Interviewer: The target is a CdiI immunity protein domain-containing protein from Burkholderiales.

Target sequence: MPTIISKGQQQFPDLAAFIGGWFHQDFDIHGNSLEEVVAAFKAESDAALVAPLVDDIDAFLATGDEGMEERFQDIFRPDIIPTSFRPTTRAFLLAVREALVAGPG

Starting nanobody: QWQLVESGGGLVQAGGSLRLSCTASGFTFILNYAGWYRQTAGNEREWVAFISSSGRTTYADSVKGRFTISRDNAKNTVYLQMNSLKPEDTAVYYCATLEVKNLEIKFYWGQGTPVTVSS

Modelled complex:
């Protein structure tokens, strides 16, 4: 059987896993802030997983601001739209990044 | 002060190869990430390839399979190996690094190196 690998899994594997695993429809995001979701990720994951995720965020941001919302949707096909948390996808990703690199690391 | 200097551009026939280099001075690529961008006349710069501080690589769809980004930290240099070149690859190629701080992104650019791919 062929296995279909999404664009996100090919280009930004750690970001794709993070978005799919922590911002999917079944996760209770209505009771949690963006910062609380990131804190839960950090508490439940090996600390060594943070750096690869930050790398993928930076790589995606480095593709540029023009068309970023459409590009994010095309690549990651998220259940929950980033603009549910911040005014733009860029602002969402920067806030996630800030929360990832903040203490109590 | 600091600067990024690209080299290796030139004129090449379609199907050919070029290797671009970008050497940093006044800082190290250990600071953050390095990327290659390109710009054609009348258009905005487009991202081509990115390499992280840990060596992870990501490519634009238009160049995937043909271009390879790599880094030599001892030489403070980032490379772009461009194979199977097409006329559509004709552009000025820029090396860049980025800094993310205080919820903002800042790009630092080289001067660019022209690449012309003749048909």
């Amino acid at each position: 059987m062929p296995t279909i690998i999404s664009k996100g899994q090919q280009q930004f594997p750690d970001l794709a896993a993070f978005i799919g695993g922590w911002f999917h429809q079944d996760f209770d995001i209505h009771g949690n802030s963006l910062e609380e979701v990131v804190a839960a990720f950090k508490a439940e994951s090996d600390a060594a997983l943070v750096a690869p995720l930050v790398d993928d965020i930076d790589a995606f941001l480095a593709t540029g601001d023009e068309g970023m919302e459409e590009r994010f949707q095309d690549i990651f096909r998220p259940d929950i739209i980033p603009t549910s948390f911040r005014p733009t996808t860029r602002a969402f990703l920067l806030a996630v990044r800030e929360a990832l690199v903040a203490g109590p690391g | 002060q600091w600067q990024l200097v690209e080299s290796g551009g030139g004129l090449v026939q379609a199907g050919g190869s070029l290797r671009l280099s970008c050497t940093a001075s006044g800082f190290t690529f250990i600071l953050n990430y390095a990327g290659w961008y390109r710009q054609t006349a009348g258009n905005e710069r487009e991202w081509v390839a990115f390499i992280s501080s840990s060596g992870r690589t990501t490519y634009a769809d238009s160049v995937k399979g043909r271009f390879t980004i790599s880094r030599d930290n001892a030489k403070n240099t980032v490379y772009l190996q461009m194979n199977s070149l097409k006329p559509e690859d004709t552009a000025v190629y820029y090396c860049a690094t980025l800094e993310v701080k205080n919820l903002e992104i800042k790009f630092y650019w080289g001067q660019g190196t022209p690449v012309t791919v003749s048909s």

Designer: All structures and binding outcomes here are computed predictions, not measurements.

Interviewer: Numbering each chain sequentially, should I prioritize a candidate with Phe50→Tyr, Arg56→Trp and Thr58→Gln in the binder's CDR2?

Designer: No, predicted binding falls sharply. In the starting design, our template, Phe50 rests on target Ala59, Arg56 forms salt bridges with target Asp14 and Asp56, and Thr58 lies against target Gln11 and Phe12. The candidate has no reliable placement. Enlarging all three side chains may crowd the interface, but none can be singled out.

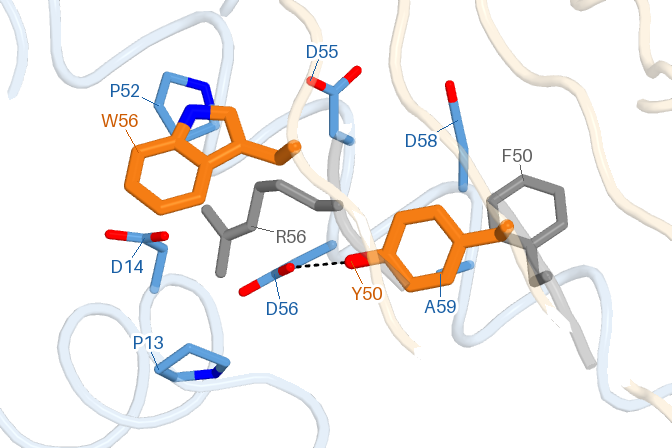
Arg56→Trp and Phe50→Tyr near target Asp14, Asp56 and Ala59, with old side chains gray, new ones orange and target residues blue. These views use one predicted model apiece and draw its polar contacts as dashes; a bond that most other predictions lack is treated as absent in the text.

Interviewer: Would Ser54→Thr, Arg56→Lys and Ile105→Val make binding worse or better?

Designer: Neither, by prediction, so the template stays. Thr54 hydrogen-bonds to target Asp55, which serine only grazes, and Lys56 preserves both salt bridges. In CDR3, the smaller Val105 still meets target Leu61, Arg90 and Leu94. These conservative substitutions seem to preserve the chemistry that matters.

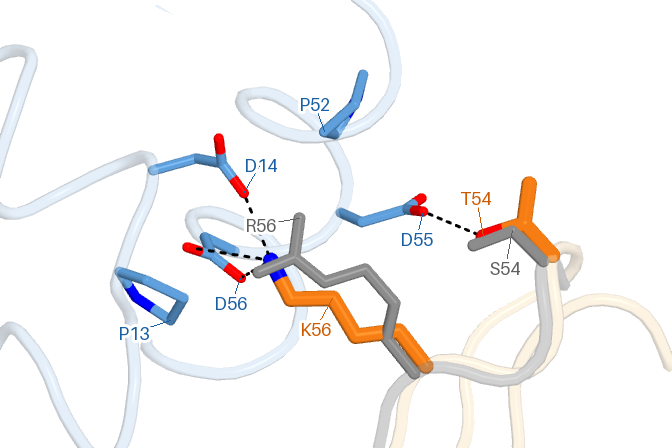
Arg56→Lys and Ser54→Thr beside target Asp14, Asp55 and Asp56.

Interviewer: Is binding diminished with Val100→Asn alone?

Designer: Yes, severely in the prediction. Val100, in CDR3, leans on target Arg97, and with asparagine no convincing complex emerges. The two residues are similar in size, so I suspect polarity: arginine's hydrocarbon stem can suit a nonpolar neighbor, whereas an amide is costly to bury without hydrogen-bond partners.

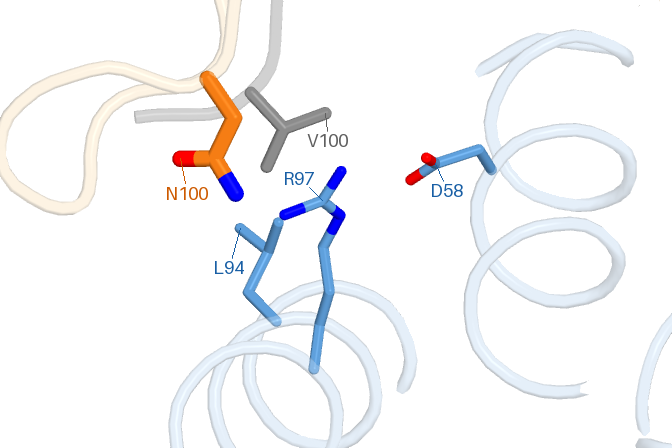
Val100→Asn near target Asp58, Leu94 and Arg97.

Interviewer: Does Arg56→Met with Leu103→Tyr and Glu104→Leu deserve priority?

Designer: No, expected binding drops steeply, and the binder's position becomes uncertain. Methionine cannot form Arg56's salt bridges. In the template's CDR3, Leu103 sits against target Leu94 and Glu98, while Glu104 just brushes target Arg90 and Leu94. Lost charge pairing or the bulkier tyrosine could contribute.

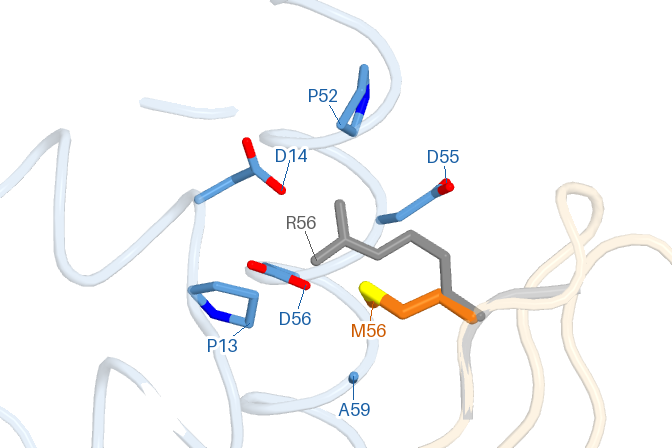
Arg56→Met, overlaid on the template's pose, near target Asp14 and Asp56.

Interviewer: Hypothetically, would Ser52→Ala, Arg56→Lys and Val100→Ile make a worse binder or a better one?

Designer: A better one, as modelled, and it becomes the template. In CDR2, Ala52 gives up serine's hydrogen bond to target Asp55 but stays against it, and Lys56 retains the salt bridges. Ile100 reaches target Asp58 as well as Arg97, although binder Phe107 eases away from target Ala62. Isoleucine's extra carbon may fill space usefully, but the credit belongs to the group.

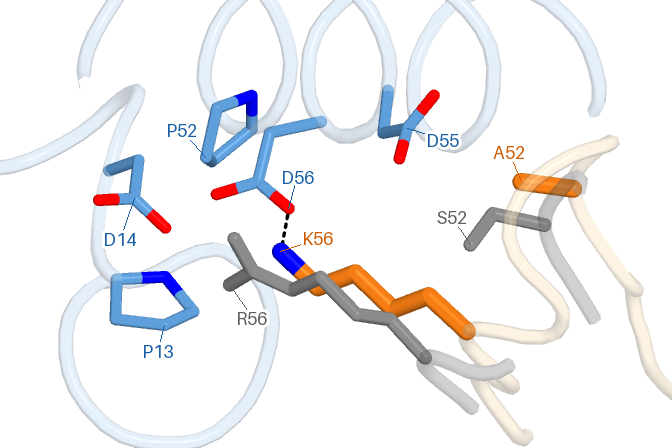
Arg56→Lys and Ser52→Ala beside target Asp14, Asp55 and Asp56.

Interviewer: On that template, do Ala52→His, Thr58→Ile and Ile100→Arg diminish binding?

Designer: Yes, the predicted loss is large. Beforehand, Ala52 touches target Asp55, Thr58 touches target Phe12, and Ile100 spans target Asp58 and Arg97. The new arrangement is too uncertain to read. Histidine may be too big, and arginine could be repelled by target Arg97.

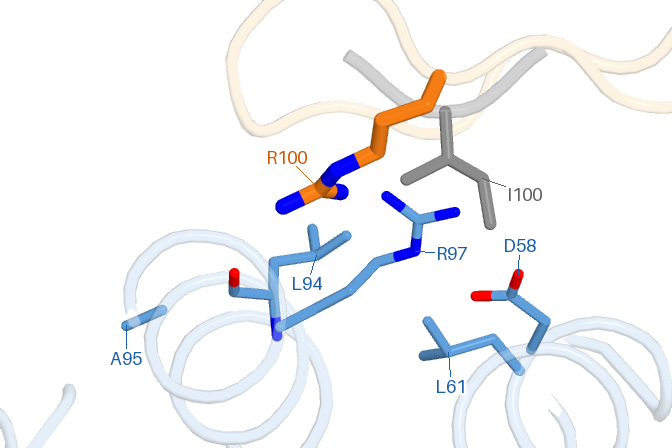
Ile100→Arg, superimposed on the template's pose, near target Asp58, Leu61 and Arg97.

Interviewer: Should I prioritize Ser54→Tyr, Ile100→Lys and Leu103→Val?

Designer: No, computed binding is far weaker, with no dependable structure for the complex. The template's Ser54 hydrogen-bonds to target Asp55, and its Leu103 covers target Leu94, Ala95 and Glu98. Either contact might suffer, and Lys100 again brings a positive charge toward target Arg97.

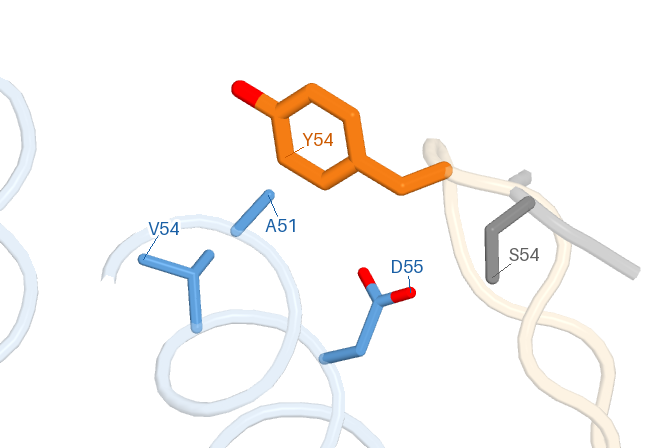
Ser54→Tyr near target Ala51, Val54 and Asp55.

Interviewer: Would Thr58→Asn alone be worse or better?

Designer: Neither in the prediction, so threonine stays. Asparagine keeps the contact with target Phe12, adds target Ala59, and hydrogen-bonds to the target's Asp56 and Gln11 backbone. Binder Phe107 also settles back onto target Ala62. The added bonds may only repay the cost of stripping water from the amide.

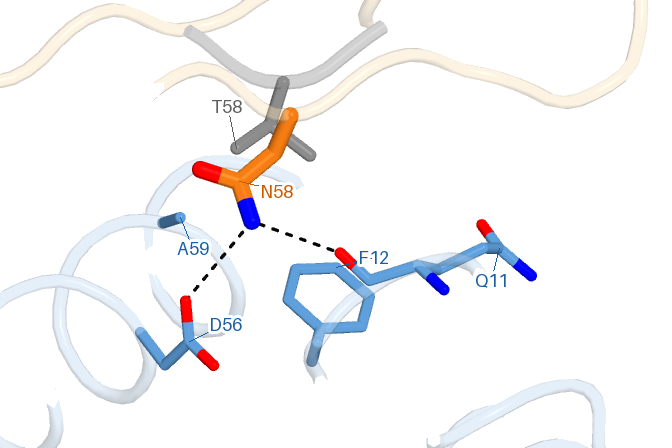
Thr58→Asn among target Gln11, Phe12, Asp56 and Ala59.

Interviewer: Is binding diminished with Tyr33→Asn, Lys56→Tyr and Asn102→Arg?

Designer: No, it is predicted to be about the same, and the template stands. In CDR1, Asn33 keeps a hydrogen bond to target Asp58 but loses the ring's packing. Tyr56 trades the salt bridges for packing against target Asp55 and Asp56, plus hydrogen bonds to that Asp56 and the target's Gln11 backbone. A positive charge there thus seems replaceable. Arg102 in CDR3, like asparagine, only skims target Glu98, and framework Glu44 gains contact with target Glu66.

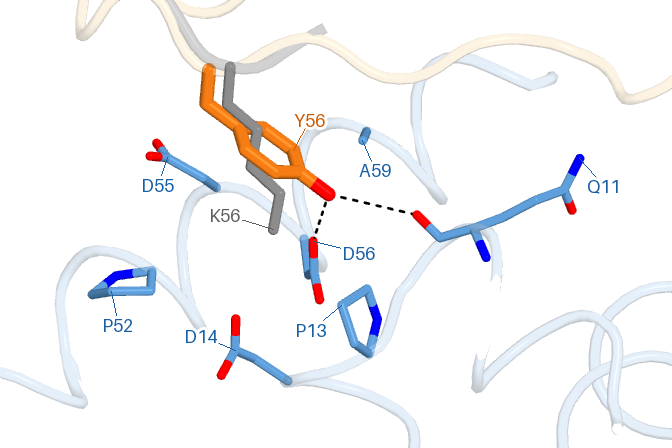
Lys56→Tyr near target Gln11, Asp14, Asp55 and Asp56.

Interviewer: Would you put Phe50→Asp, Ser54→Leu and Phe107→Tyr high on the list to make?

Designer: No, modelled binding falls a long way, leaving no trustworthy pose. Phe50 lies across target Asp58, Ala59 and Ala62, so aspartate removes a broad nonpolar surface and puts a negative charge by an acidic helix. That is my main suspect, though Leu54 also forfeits serine's hydrogen bond to target Asp55. Phe107, in CDR3, has little contact to lose.

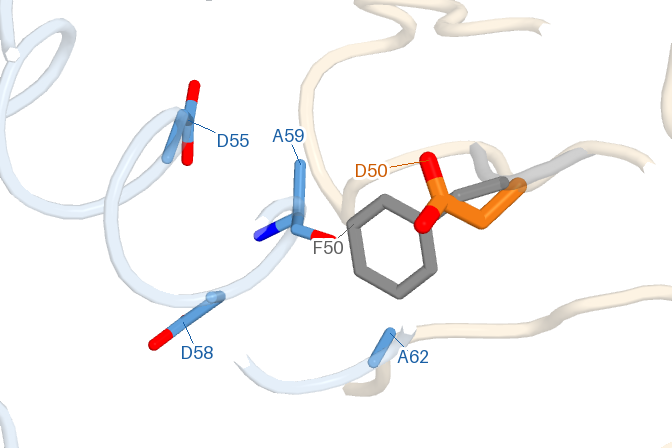
Phe50→Asp, placed on the template's pose, near target Asp58, Ala59 and Ala62.

Interviewer: Would Phe50→Asn, Ala52→Asn and Ile100→Gln leave binding worse or better?

Designer: Much worse, by prediction, and the candidate finds no clear seat. Three nonpolar residues that pack along the target helix from Asp55 to Ala62 all become amides. Their effects can't be separated, but the result suggests that this stretch, despite its acidic residues, favors nonpolar partners.

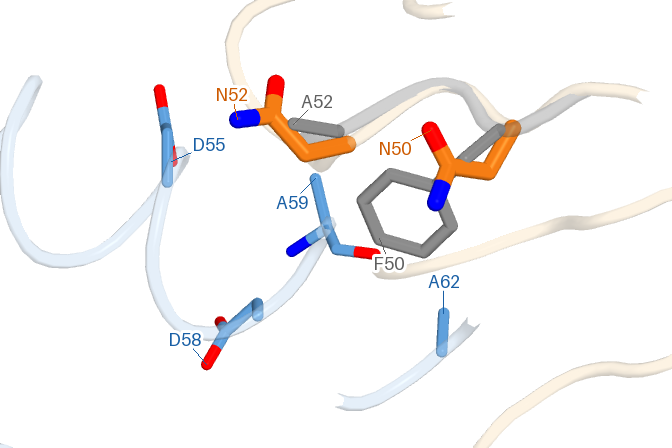
Phe50→Asn and Ala52→Asn, overlaid on the template's pose, beside target Asp55, Asp58, Ala59 and Ala62.

Interviewer: Does Phe107→Tyr by itself diminish binding?

Designer: No, predicted binding is enhanced, and Tyr107 joins the template. Phenylalanine lightly touches target Leu61 and Ala62; tyrosine does the same and just reaches target Gly64. Such faint contacts don't explain the gain. It does suggest that the earlier candidate containing Tyr107 suffered from Asp50, Leu54 or both.

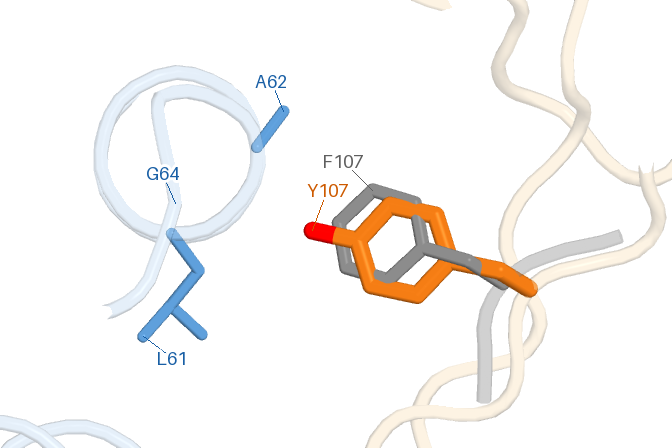
Phe107→Tyr near target Leu61, Ala62 and Gly64.

Interviewer: Should I prioritize Tyr33→Leu?

Designer: Yes, expected binding rises, and Leu33 is carried forward. Tyrosine both packs against and hydrogen-bonds to target Asp58, whereas leucine only packs. Elsewhere, the backbone of binder Asn102 gains a hydrogen bond to target Glu98. Perhaps the smaller side chain lets CDR3 settle more favorably; the tyrosine's bond appears dispensable.

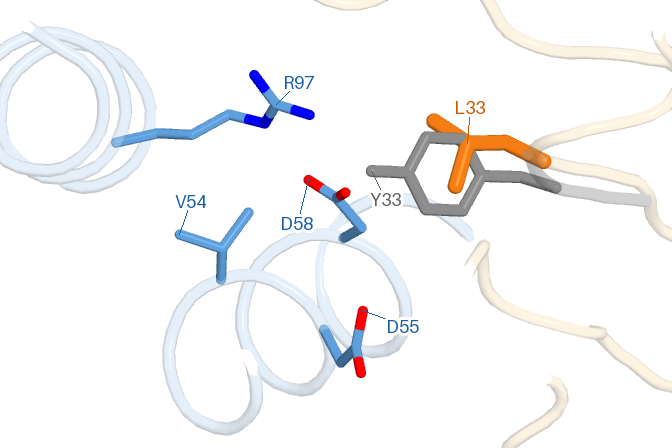
Tyr33→Leu near target Asp55, Asp58 and Arg97.

Interviewer: Would Leu33→His, Lys56→His and Ile100→Tyr make it worse or better?

Designer: Worse, as computed. His33 adds a hydrogen bond to target Asp58, and Tyr100 bonds to that residue's backbone but lacks Ile100's backbone bond to target Arg97. His56 hydrogen-bonds to target Asp56, replacing lysine's salt bridge there and losing its bond to target Gln11. The binder also loses Asn102's bond to target Glu98, Thr58's contact with target Gln11 and Leu103's with target Ala95. The new rings may disturb the wider fit.

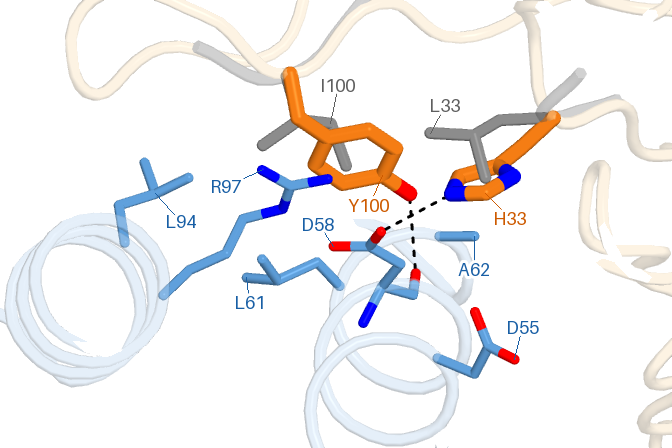
Ile100→Tyr and Leu33→His around target Asp58, Leu61 and Arg97.

Interviewer: Is binding diminished in the Leu103→Phe candidate?

Designer: No, it is predicted to hold roughly level, and the template keeps leucine. Phenylalanine stays against target Ala95 and Glu98, loses target Leu94, and bonds through its backbone to that Glu98. The gain and loss may cancel.

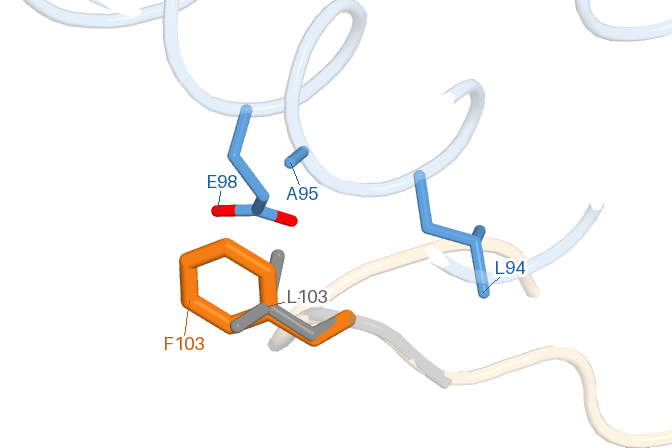
Leu103→Phe beside target Leu94, Ala95 and Glu98.

Interviewer: Should Ser54→Tyr, Tyr59→Asn and Leu103→Ile take priority?

Designer: No, predicted binding falls. Of leucine's partners, Ile103 retains only target Leu94. Tyr54 lies against target Ala51 and Asp55, bonding to the latter through its backbone, as binder Ser53 and Gly55 now do. Asn59 in CDR2 preserves a backbone bond to target Gln11, while Lys56 swaps its bond there for a salt bridge with target Asp14. Ile100 loses target Leu61 and its bond to target Arg97, so a looser CDR3 may outweigh the additions in CDR2.

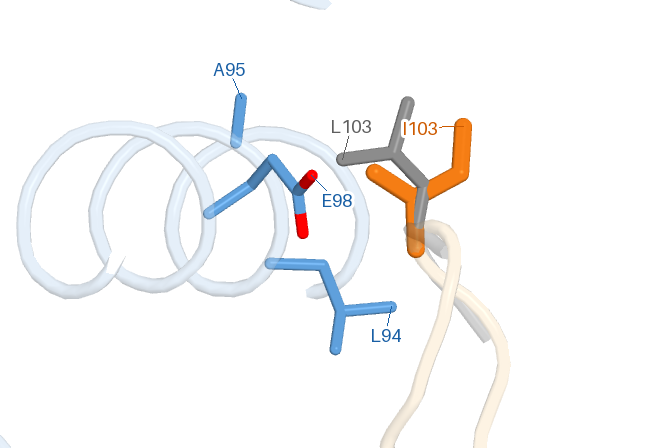
Leu103→Ile near target Leu94, Ala95 and Glu98.

Interviewer: Would Ser54→Glu, Lys101→Tyr and Leu103→Asn be worse or better?

Designer: Neither, according to the prediction, so the template is unchanged. Asn103 only grazes leucine's partners, Ile100 loses target Leu61, and CDR3 position 101 hardly reaches target Glu98 either way. Glu54 rests against target Ala51 and Asp55, and its backbone and binder Ser53's bond to that aspartate. Lys56 adds packing against target Asp55 and Asp56. CDR2 may compensate here, though the contacts don't clearly explain why this candidate fares differently from the previous one.

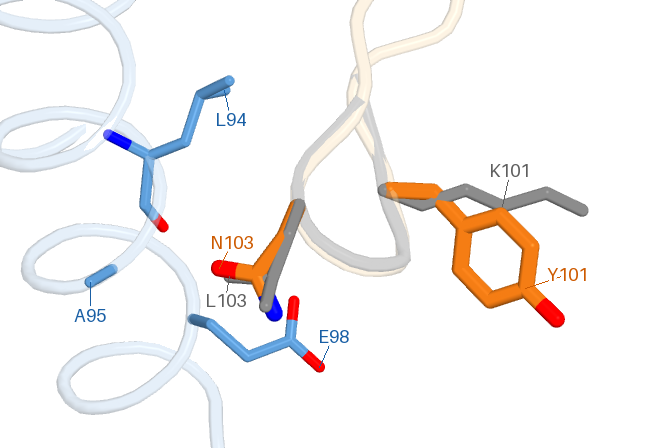
Leu103→Asn and Lys101→Tyr near target Leu94, Ala95 and Glu98.

Interviewer: Which design is best overall?

Designer: The one carrying Tyr33→Leu, Ser52→Ala, Arg56→Lys, Val100→Ile and Phe107→Tyr. It is predicted to bind far better than the start, with a confidently modelled interface.

Final sequence: QWQLVESGGGLVQAGGSLRLSCTASGFTFILNLAGWYRQTAGNEREWVAFIASSGKTTYADSVKGRFTISRDNAKNTVYLQMNSLKPEDTAVYYCATLEIKNLEIKYYWGQGTPVTVSS

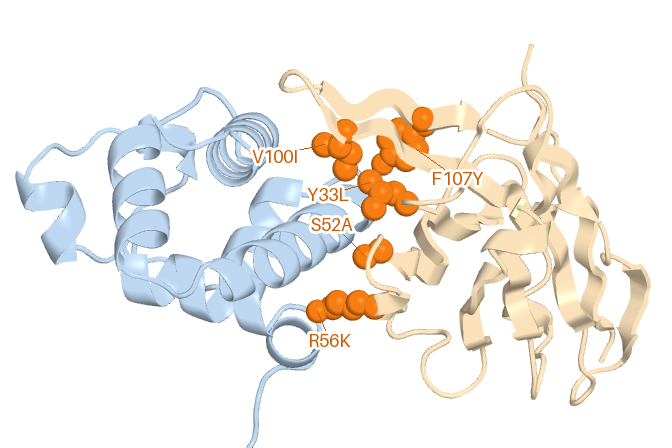
The whole final complex, with the target pale blue, the binder pale orange and side chains that differ from the start as orange spheres.

Interviewer: So what does this target want from a binder?

Designer: The predictions favor nonpolar packing against its helices: binder Leu33, Phe50, Ala52 and Leu98 along target Asp55 to Ala62, and binder Ile100 and Ile105 reaching from that helix to the one bearing target Leu94 and Arg97. Single substitutions support leucine at binder position 33, tyrosine at 107, and an aliphatic residue over asparagine at 100. Framework Trp47 rests on target Ala62 and Thr63, and framework Tyr37 bonds to that alanine's backbone, though neither is varied.

Near target Asp14 and Asp56, binder position 56 suits lysine or arginine, and tyrosine is tolerated in one combination. Binder positions 54, 58 and 103 allow some variety. The predictions argue against polar or charged residues at binder position 100 and, less directly, against replacing Phe50. Extra hydrogen bonds alone are a poor reason to expect stronger binding.